Student: The target is a DUF6593 domain-containing protein from Boletales, possibly just one domain of it: MNFLLAVDSPFNTTLLSPEGRMVYRIETATTSYSVSGALTTTVSKVSPDGQTQVELGRIAWQSGRPGTVIVHGHELFIARSKLWGSSRTFTALNGQAYKWSFENGSSLMASNDSKQAPAATYTPSSRSNPGLIHLTPHGLTITGDVLVTFVCVEGERRNSQRRSTV

The starting binder is: MARRPVSFKERILSASSGSPLVRAVREAVKRVVASVLSSGSMSDAAKEDFVEDNAGAIRVLARTDPAFLRSLRESRFMQNRLDDFLRRGR

Structure prediction before any mutation:
């Protein structure tokens, strides 16, 4: 299943089906009670009529990094797979371990640790192509985990690029 | 001055309103921009980063959608920045 990103951003965008229906929303705001201006990103599924949405998960950002991460009402922990790498690992609600890793051209791939077929890929927008998230049939069984962890990994990467002088 | 090449997204947004997909992309982009600019919780620096990251798309929509341009003029963040922003994209 291919989802187009209306805006190529993990913080504020809509994911469109190949037919153009709004399926998921990613939205970032401060919390209602925050006096510190802390940011929260929510990932929601949009109803078929587009009038309601159901939250799949949320990320509370801390200094540009994921703090508390919730998927389907349960806390999810995302960790570095290696001390010196940019890869990130998580355990999905199905109890299986997954890893986001970087591919060519700033693309990301989520795959199961047991060397199974990829669960998802993210391809950033280019002059020739829109931003795209592809979920395999396996990835579709864990869509909430995939989308929320995508926001964590890509969001942290973009936050580091804005603050970096490298 | 040399113009930068038009991105794929800018080409889609500037297309005539024939395709349902093109209309859906336009509406989704306008919704996202409105949400960011109306946010009372995002800093001006964060809004500026968002606008610059999406400048081509926002300029295309401003040129082709009078209601969207009006919403930018009414935006607290954009109202004093809009003329310079549009001029920089010519």
């Amino acid at each position: 299943m291919n989802f187009l990103l209306a805006v190529d951003s993990p913080f504020n965008t809509t994911l469109l089906s190949p037919e153009g229906r709004m399926v998921y929303r990613i939205e970032t705001a401060t919390t209602s009670y925050s006096v510190s201006g802390a940011l929260t990103t929510t990932v929601s599924k949009v109803s078929p009529d587009g009038q309601t949405q159901v939250e799949l998960g949320r990320i509370a950002w801390q200094s540009g990094r994921p703090g508390t991460v919730i998927v389907h009402g349960h806390e999810l922990f995302i960790a570095r797979s290696k001390l010196w790498g940019s890869s990130r690992t998580f355990t999905a609600l199905n109890g299986q371990a997954y890893k986001w890793s970087f591919e060519n051209g700033s693309s990301l791939m989520a795959s199961n640790d047991s060397k199974q077929a990829p669960a998802a890929t993210y391809t950033p927008s280019s002059r020739s192509n829109p931003g795209l998230i592809h979920l395999t049939p396996h990835g579709l069984t864990i869509t909430g985990d995939v989308l929320v962890t995508f926001v964590c990994v890509e969001g942290e990467r973009r936050n580091s690029q804005r603050r970096s002088t490298v | 001055m040399a113009r930068r090449p038009v991105s794929f997204k800018e080409r889609i947004l500037s297309a005539s309103s024939g395709s349902p997909l093109v209309r859906a992309v336009r509406e989704a982009v306008k919704r996202v921009v409105a949400s960011v600019l109306s946010s009372g919780s995002m800093s001006d620096a964060a809004k500026e980063d968002f606008v610059e990251d999406n400048a081509g798309a926002i300029r295309v929509l401003a040129r082709t959608d009078p209601a969207f341009l009006r919403s930018l003029r009414e935006s607290r963040f954009m109202q004093n920045r809009l003329d310079d922003f549009l001029r920089r994209g010519r």

How does it sit?

Tutor: Every structure and binding effect here is a computational prediction, not a measurement. The binder's second helix lies across target Ala6, Val7, Asn12, Thr14 and Leu16. Its first helix meets the target loop from Arg127 to Pro130, its Ser41 reaches target Thr30, and its third helix pairs Asp49 and Asp53 with target Arg162. Each round changes the baseline, the best binder so far.

Student: Binder Leu21 grazes target Leu4, Pro18 and Gly20, and Asp53 has that salt bridge. Does Leu21→Ile/Asp53→Ile make the binder stick better?

Tutor: No, predicted binding is worse, and no reliable pose emerges. Losing the charge pair or adding β-branched residues to helices could be responsible.

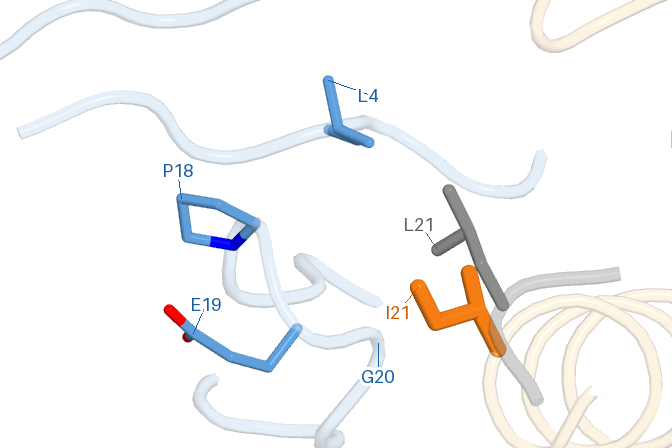
Leu21→Ile near target Leu4, Pro18 and Gly20, with the old side chain gray, the new one orange and target residues blue. Here and below, any dashes link polar atoms that lie close in one sampled model; some don't hold up in repeat predictions, and the text doesn't count them.

Student: Phe8, in the first helix, rests against target Ser128, Asn129 and Pro130. What would you expect from Phe8→Trp?

Tutor: Expect roughly unchanged binding, so the baseline stays. Trp keeps those contacts and adds a backbone hydrogen bond to target Arg127. Either ring seems to fit.

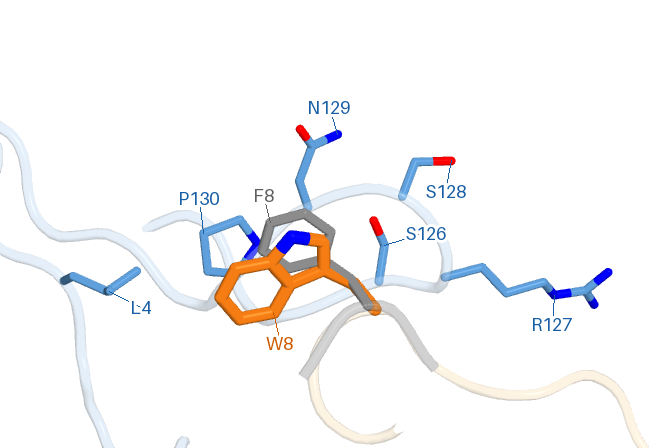
Phe8→Trp beside target residues Ser126 to Pro130.

Student: In the binder's loops, Ser7 brushes target Arg127 and Met42 has no lasting contact. Claim: Ser7→Thr/Met42→Leu is a better binder.

Tutor: Agreed, it is predicted to bind better and becomes the baseline. Thr7 packs against target Arg127 and Leu42 against target Thr28. Either added contact could explain the gain.

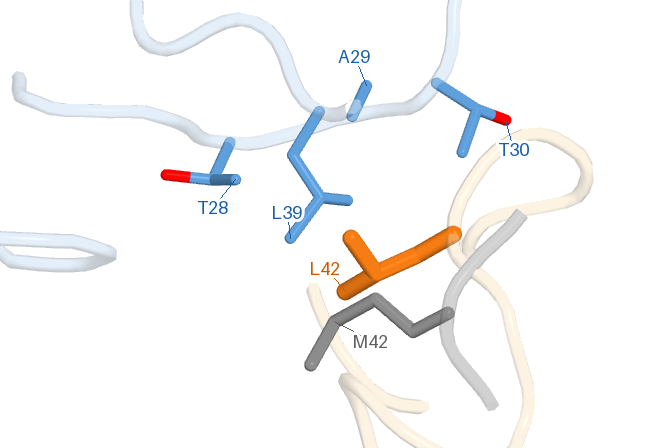
Met42→Leu near target Thr28 and Leu39.

Student: Second-helix Val36 touches target Asn12, and Asp53 pairs with target Arg162. Briefly: Val36→Leu/Asp53→Glu and binding?

Tutor: The prediction is that it impairs binding. Both contacts survive, so they don't explain the loss, though both side chains are longer.

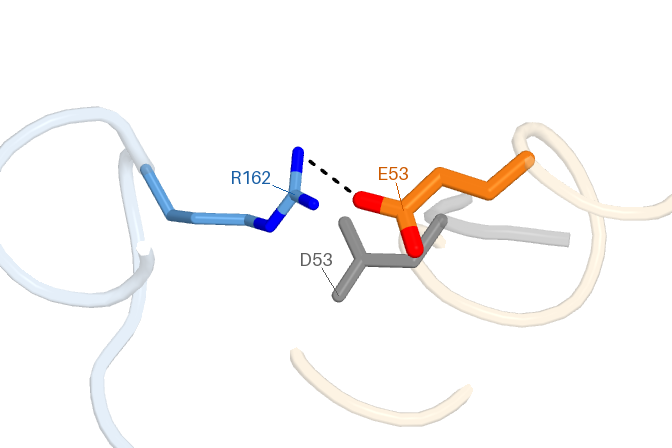
Asp53→Glu beside target Arg162.

Student: Val32, on the same helix, sits against target Val7, Asn12 and Thr13. Does Val32→Thr strengthen or weaken the complex?

Tutor: Neither, as modelled, and it isn't kept. Thr holds target Val7 and Asn12 but loses Thr13. Its similar shape probably suits this partly polar patch.

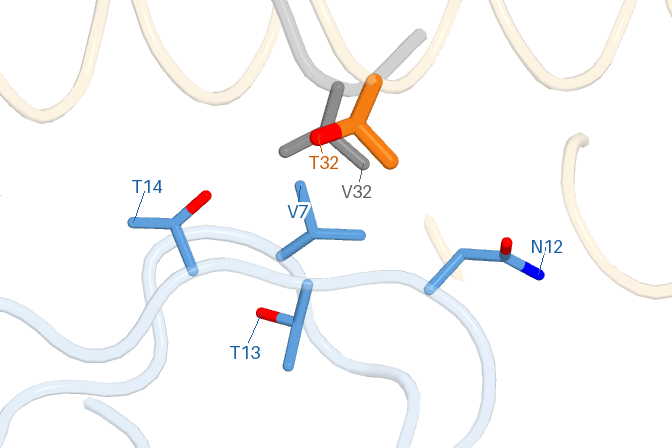
Val32→Thr among target Val7, Asn12, Thr13 and Thr14.

Student: Second-helix Ala28 contacts target Leu16, while Ser41 hydrogen-bonds to target Thr30. Does Ala28→Phe/Ser41→Gln improve binding?

Tutor: No, predicted binding is far worse, with no dependable pose. A ring may not fit where the helix lies so close, but Gln could also disrupt the loop.

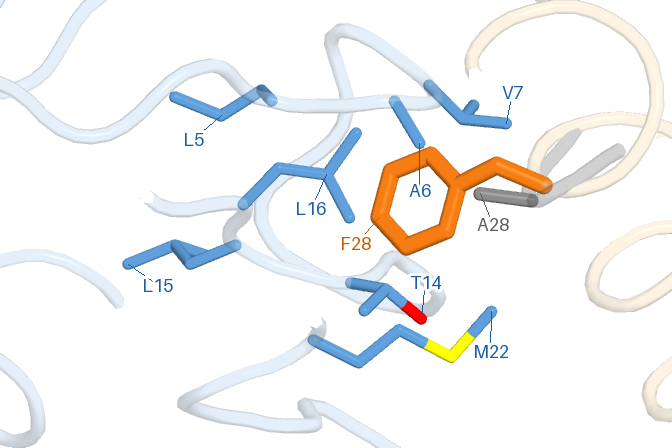
Ala28→Phe, laid onto the earlier design's pose, near target Thr14, Leu16 and Met22.

Student: Phe50, in the third helix, leans on target Val7. What should I expect from Phe50→His?

Tutor: Expect weaker binding. His only skims target Val7 and Asn12. A smaller, polar ring probably covers the valine less well.

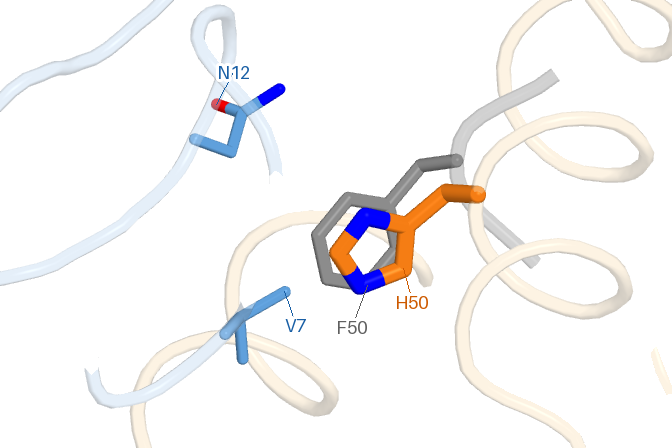
Phe50→His near target Val7 and Asn12.

Student: Second-helix Val25 meets target Leu16. Claim: Val25→Leu beats the baseline.

Tutor: Agreed, computed binding improves, and it carries forward. Leu keeps target Leu16 and also reaches Ala6, probably filling spare hydrophobic space.

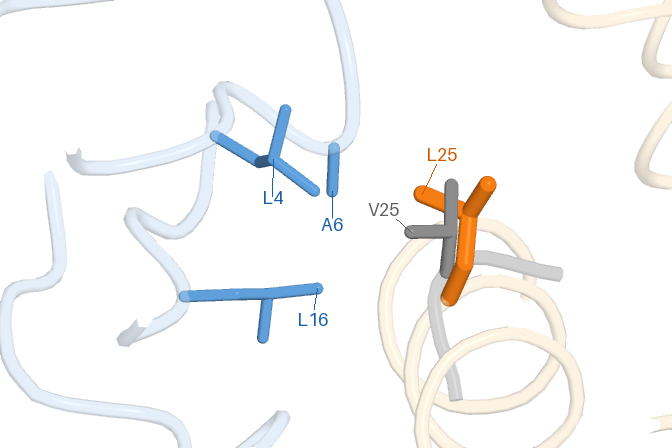
Val25→Leu near target Leu4, Ala6 and Leu16.

Student: Second-helix Glu27 hardly reaches target Met22, and Val36 touches target Asn12. Briefly: Glu27→Gln/Val36→Met?

Tutor: It impairs predicted binding. Both keep their contacts, but binder Leu42 loses target Thr28. A longer residue at 36 may disturb the nearby loop, though it isn't tested alone.

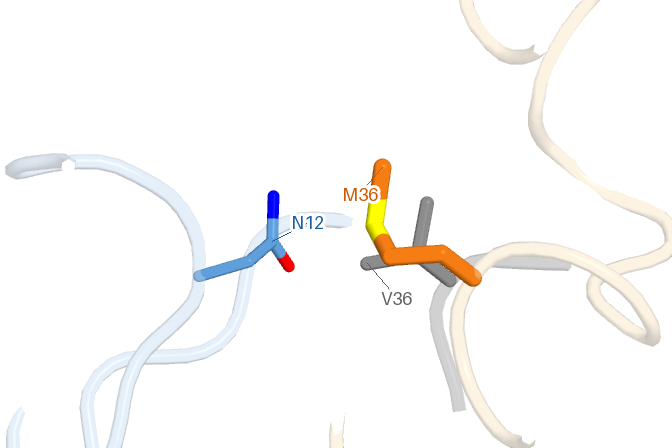
Val36→Met beside target Asn12.

Student: Ser41 lies against target Ala29 and Thr30, bonding to the latter's backbone, and Val36 still meets target Asn12. Does Val36→Leu/Ser41→Asp strengthen or weaken the complex?

Tutor: It weakens the modelled complex. Leu still touches target Asn12, and Asp hydrogen-bonds to target Thr30, but no longer to its backbone. Either change could be at fault.

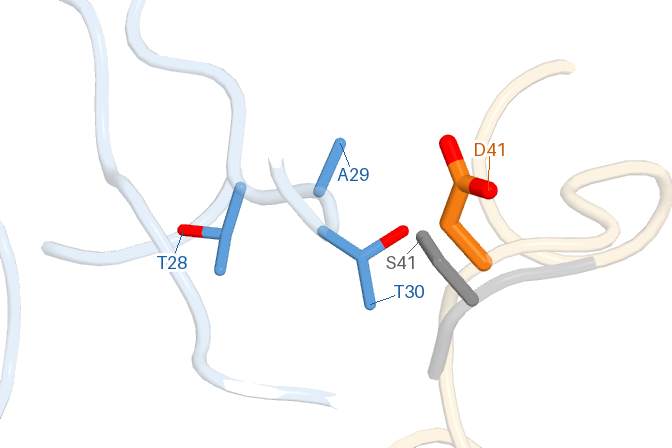
Ser41→Asp near target Thr28, Ala29 and Thr30.

Student: Leu42 now contacts target Thr28 and Leu39, while Glu27 grazes target Met22. Does Glu27→Asp/Leu42→Tyr make it stick better?

Tutor: No, predicted binding stays roughly where it was, and so does the baseline. Asp27 makes no stable contact. Tyr keeps target Thr28 and swaps Leu39 for a hydrogen bond to Asn12, perhaps an even trade.

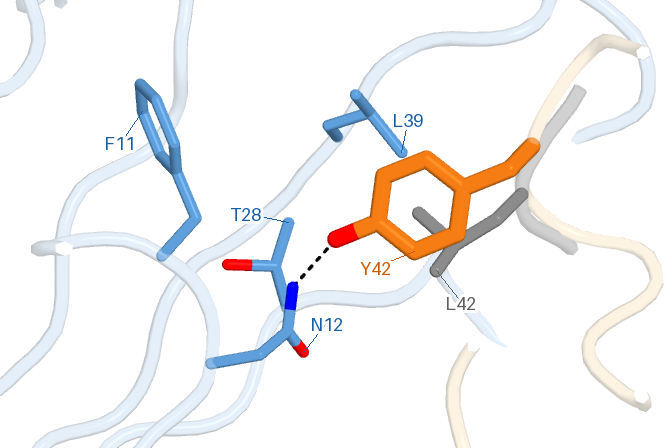
Leu42→Tyr among target Phe11, Asn12, Thr28 and Leu39.

Student: Second-helix Leu21 rests on target Leu4. What would you expect from Leu21→Phe?

Tutor: Expect stronger binding, making this the baseline. The ring spans target Leu4, Pro18 and Gly20, and that broader cover probably helps. Binder Lys9 also gains a salt bridge to target Asp8.

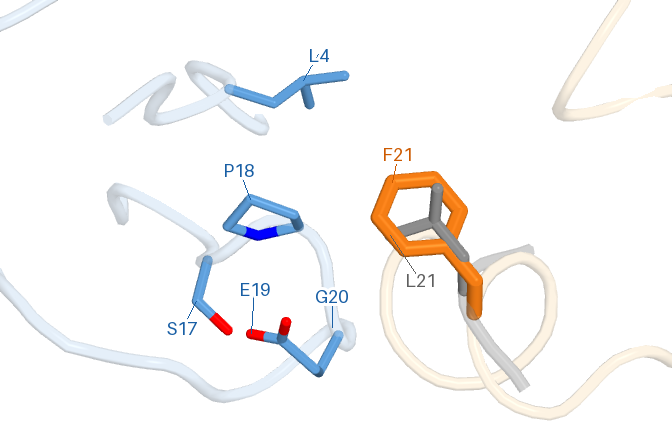
Leu21→Phe near target Leu4, Pro18 and Gly20.

Student: Second-helix Arg31 sits near another positive charge, target Arg25. Claim: Arg31→Trp is a better binder.

Tutor: Disagree; it is predicted to bind worse. Trp removes the like charge and packs against target Thr14, Met22 and Arg25, but binder Leu42 loses target Leu39 and Ser41's hydrogen bonding shifts. The bulk may nudge the binder out of place.

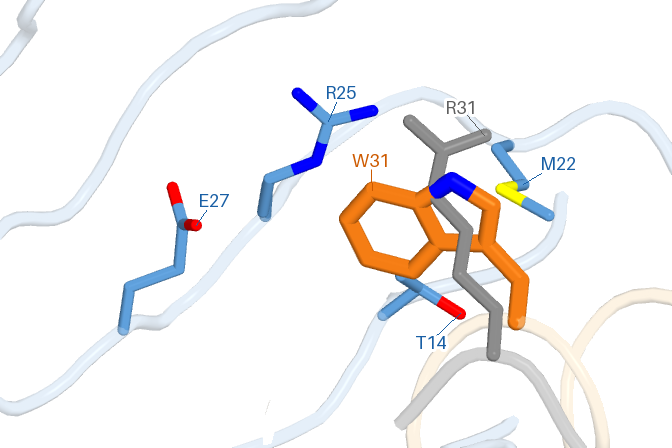
Arg31→Trp near target Thr14, Met22 and Arg25.

Student: Phe8 lies along target Ser128 to Pro130, with a backbone bond to Ser126. Third-helix Ala46 makes no regular contact. Briefly: Phe8→Trp/Ala46→Phe?

Tutor: It improves predicted binding, and both changes stay. Trp8 adds target Leu4 and moves its backbone bond to Arg127, while Phe46 reaches target Phe11 and Val166. Trp alone was neutral earlier, which points to Phe46's new hydrophobic contacts, although the baseline has since changed.

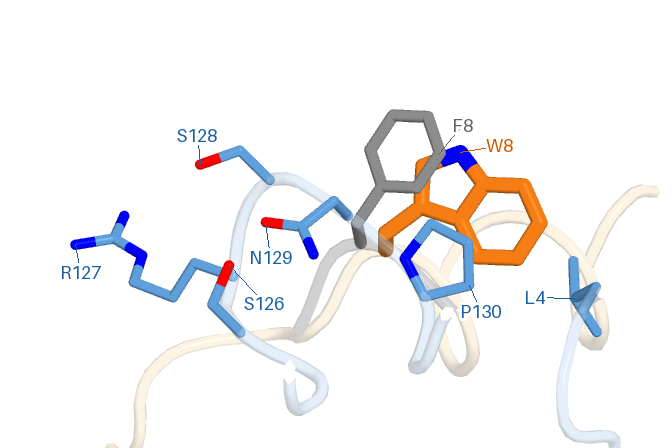
Phe8→Trp near target Leu4 and residues Ser126 to Pro130.

Student: Ser41 touches target Ala29 and hydrogen-bonds to both the backbone and side chain of target Thr30. Does Ser41→Asn strengthen or weaken the complex?

Tutor: The prediction says it weakens it. Asn still bonds to target Thr30, but loses the backbone bond and the Ala29 contact. Serine's short hydroxyl seems the better fit.

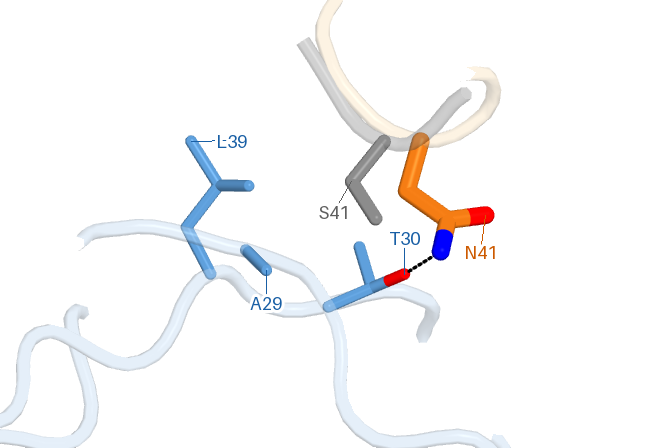
Ser41→Asn near target Ala29 and Thr30.

Student: Second-helix Ala24 sits on target Gly20, and third-helix Asn54 brushes target Val7 and Asp8. Does Ala24→Leu/Asn54→Leu help binding?

Tutor: No, predicted binding is far worse, and the pose becomes uncertain. Leu24 may crowd the target loop, or Leu54 may sit badly beside a charge.

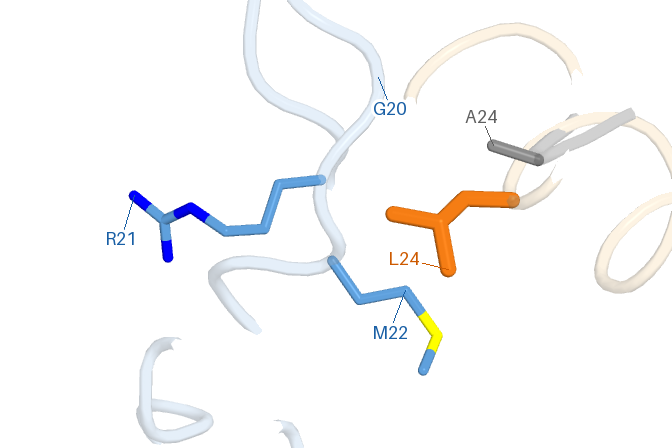
Ala24→Leu near target Gly20, Arg21 and Met22.

Student: First-helix Lys9 hydrogen-bonds to the backbone of target Ala6, and Ala24 still meets target Gly20. What would you expect from Lys9→Thr/Ala24→Gly?

Tutor: Expect stronger binding, so both carry forward. Thr9 only grazes target Ala6, and Gly24 lightly touches target Leu16, Gly20 and Met22. Binder Phe21 gains packing on target Leu4 and Glu19. Smaller residues may let the helices settle closer, but neither change is isolated.

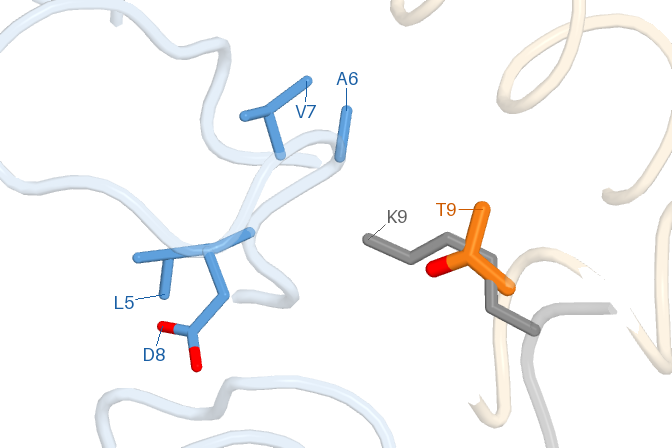
Lys9→Thr near target Ala6, Val7 and Asp8.

Student: Which design comes out best overall?

Tutor: That last one, predicted to bind far better than the start, with a confident interface. It carries Ser7→Thr/Phe8→Trp/Lys9→Thr/Leu21→Phe/Ala24→Gly/Val25→Leu/Met42→Leu/Ala46→Phe, giving: MARRPVTWTERILSASSGSPFVRGLREAVKRVVASVLSSGSLSDAFKEDFVEDNAGAIRVLARTDPAFLRSLRESRFMQNRLDDFLRRGR

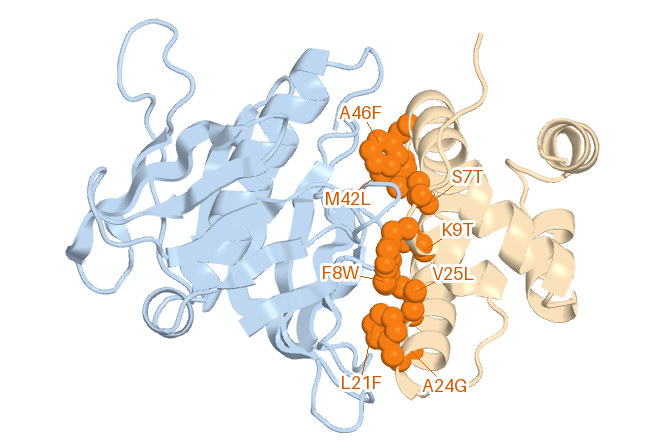
The final complex, with the target pale blue, the binder pale orange and side chains that differ from the start as orange spheres.

Student: So what does this target want from a binder?

Tutor: The predictions favor hydrophobic cover: binder Phe21 over target Leu4 and Gly20, Leu25 over target Ala6 and Leu16, Phe50 on target Val7, and probably Phe46 on target Phe11 and Val166. Binder position 8 takes either Phe or Trp against the Pro130 loop, 32 takes Val or Thr, and 42 seems to take Leu or Tyr.

For polar contacts, they favor binder Ser41 at target Thr30, and the final design retains Asp49 and Asp53 at target Arg162. They argue against His at binder position 50, Asn at 41 and Trp at 31, despite the like charge Arg31 brings. They also favor small residues at 24 and 28, Val at 36 and Asp at 53, though that evidence comes only from paired changes.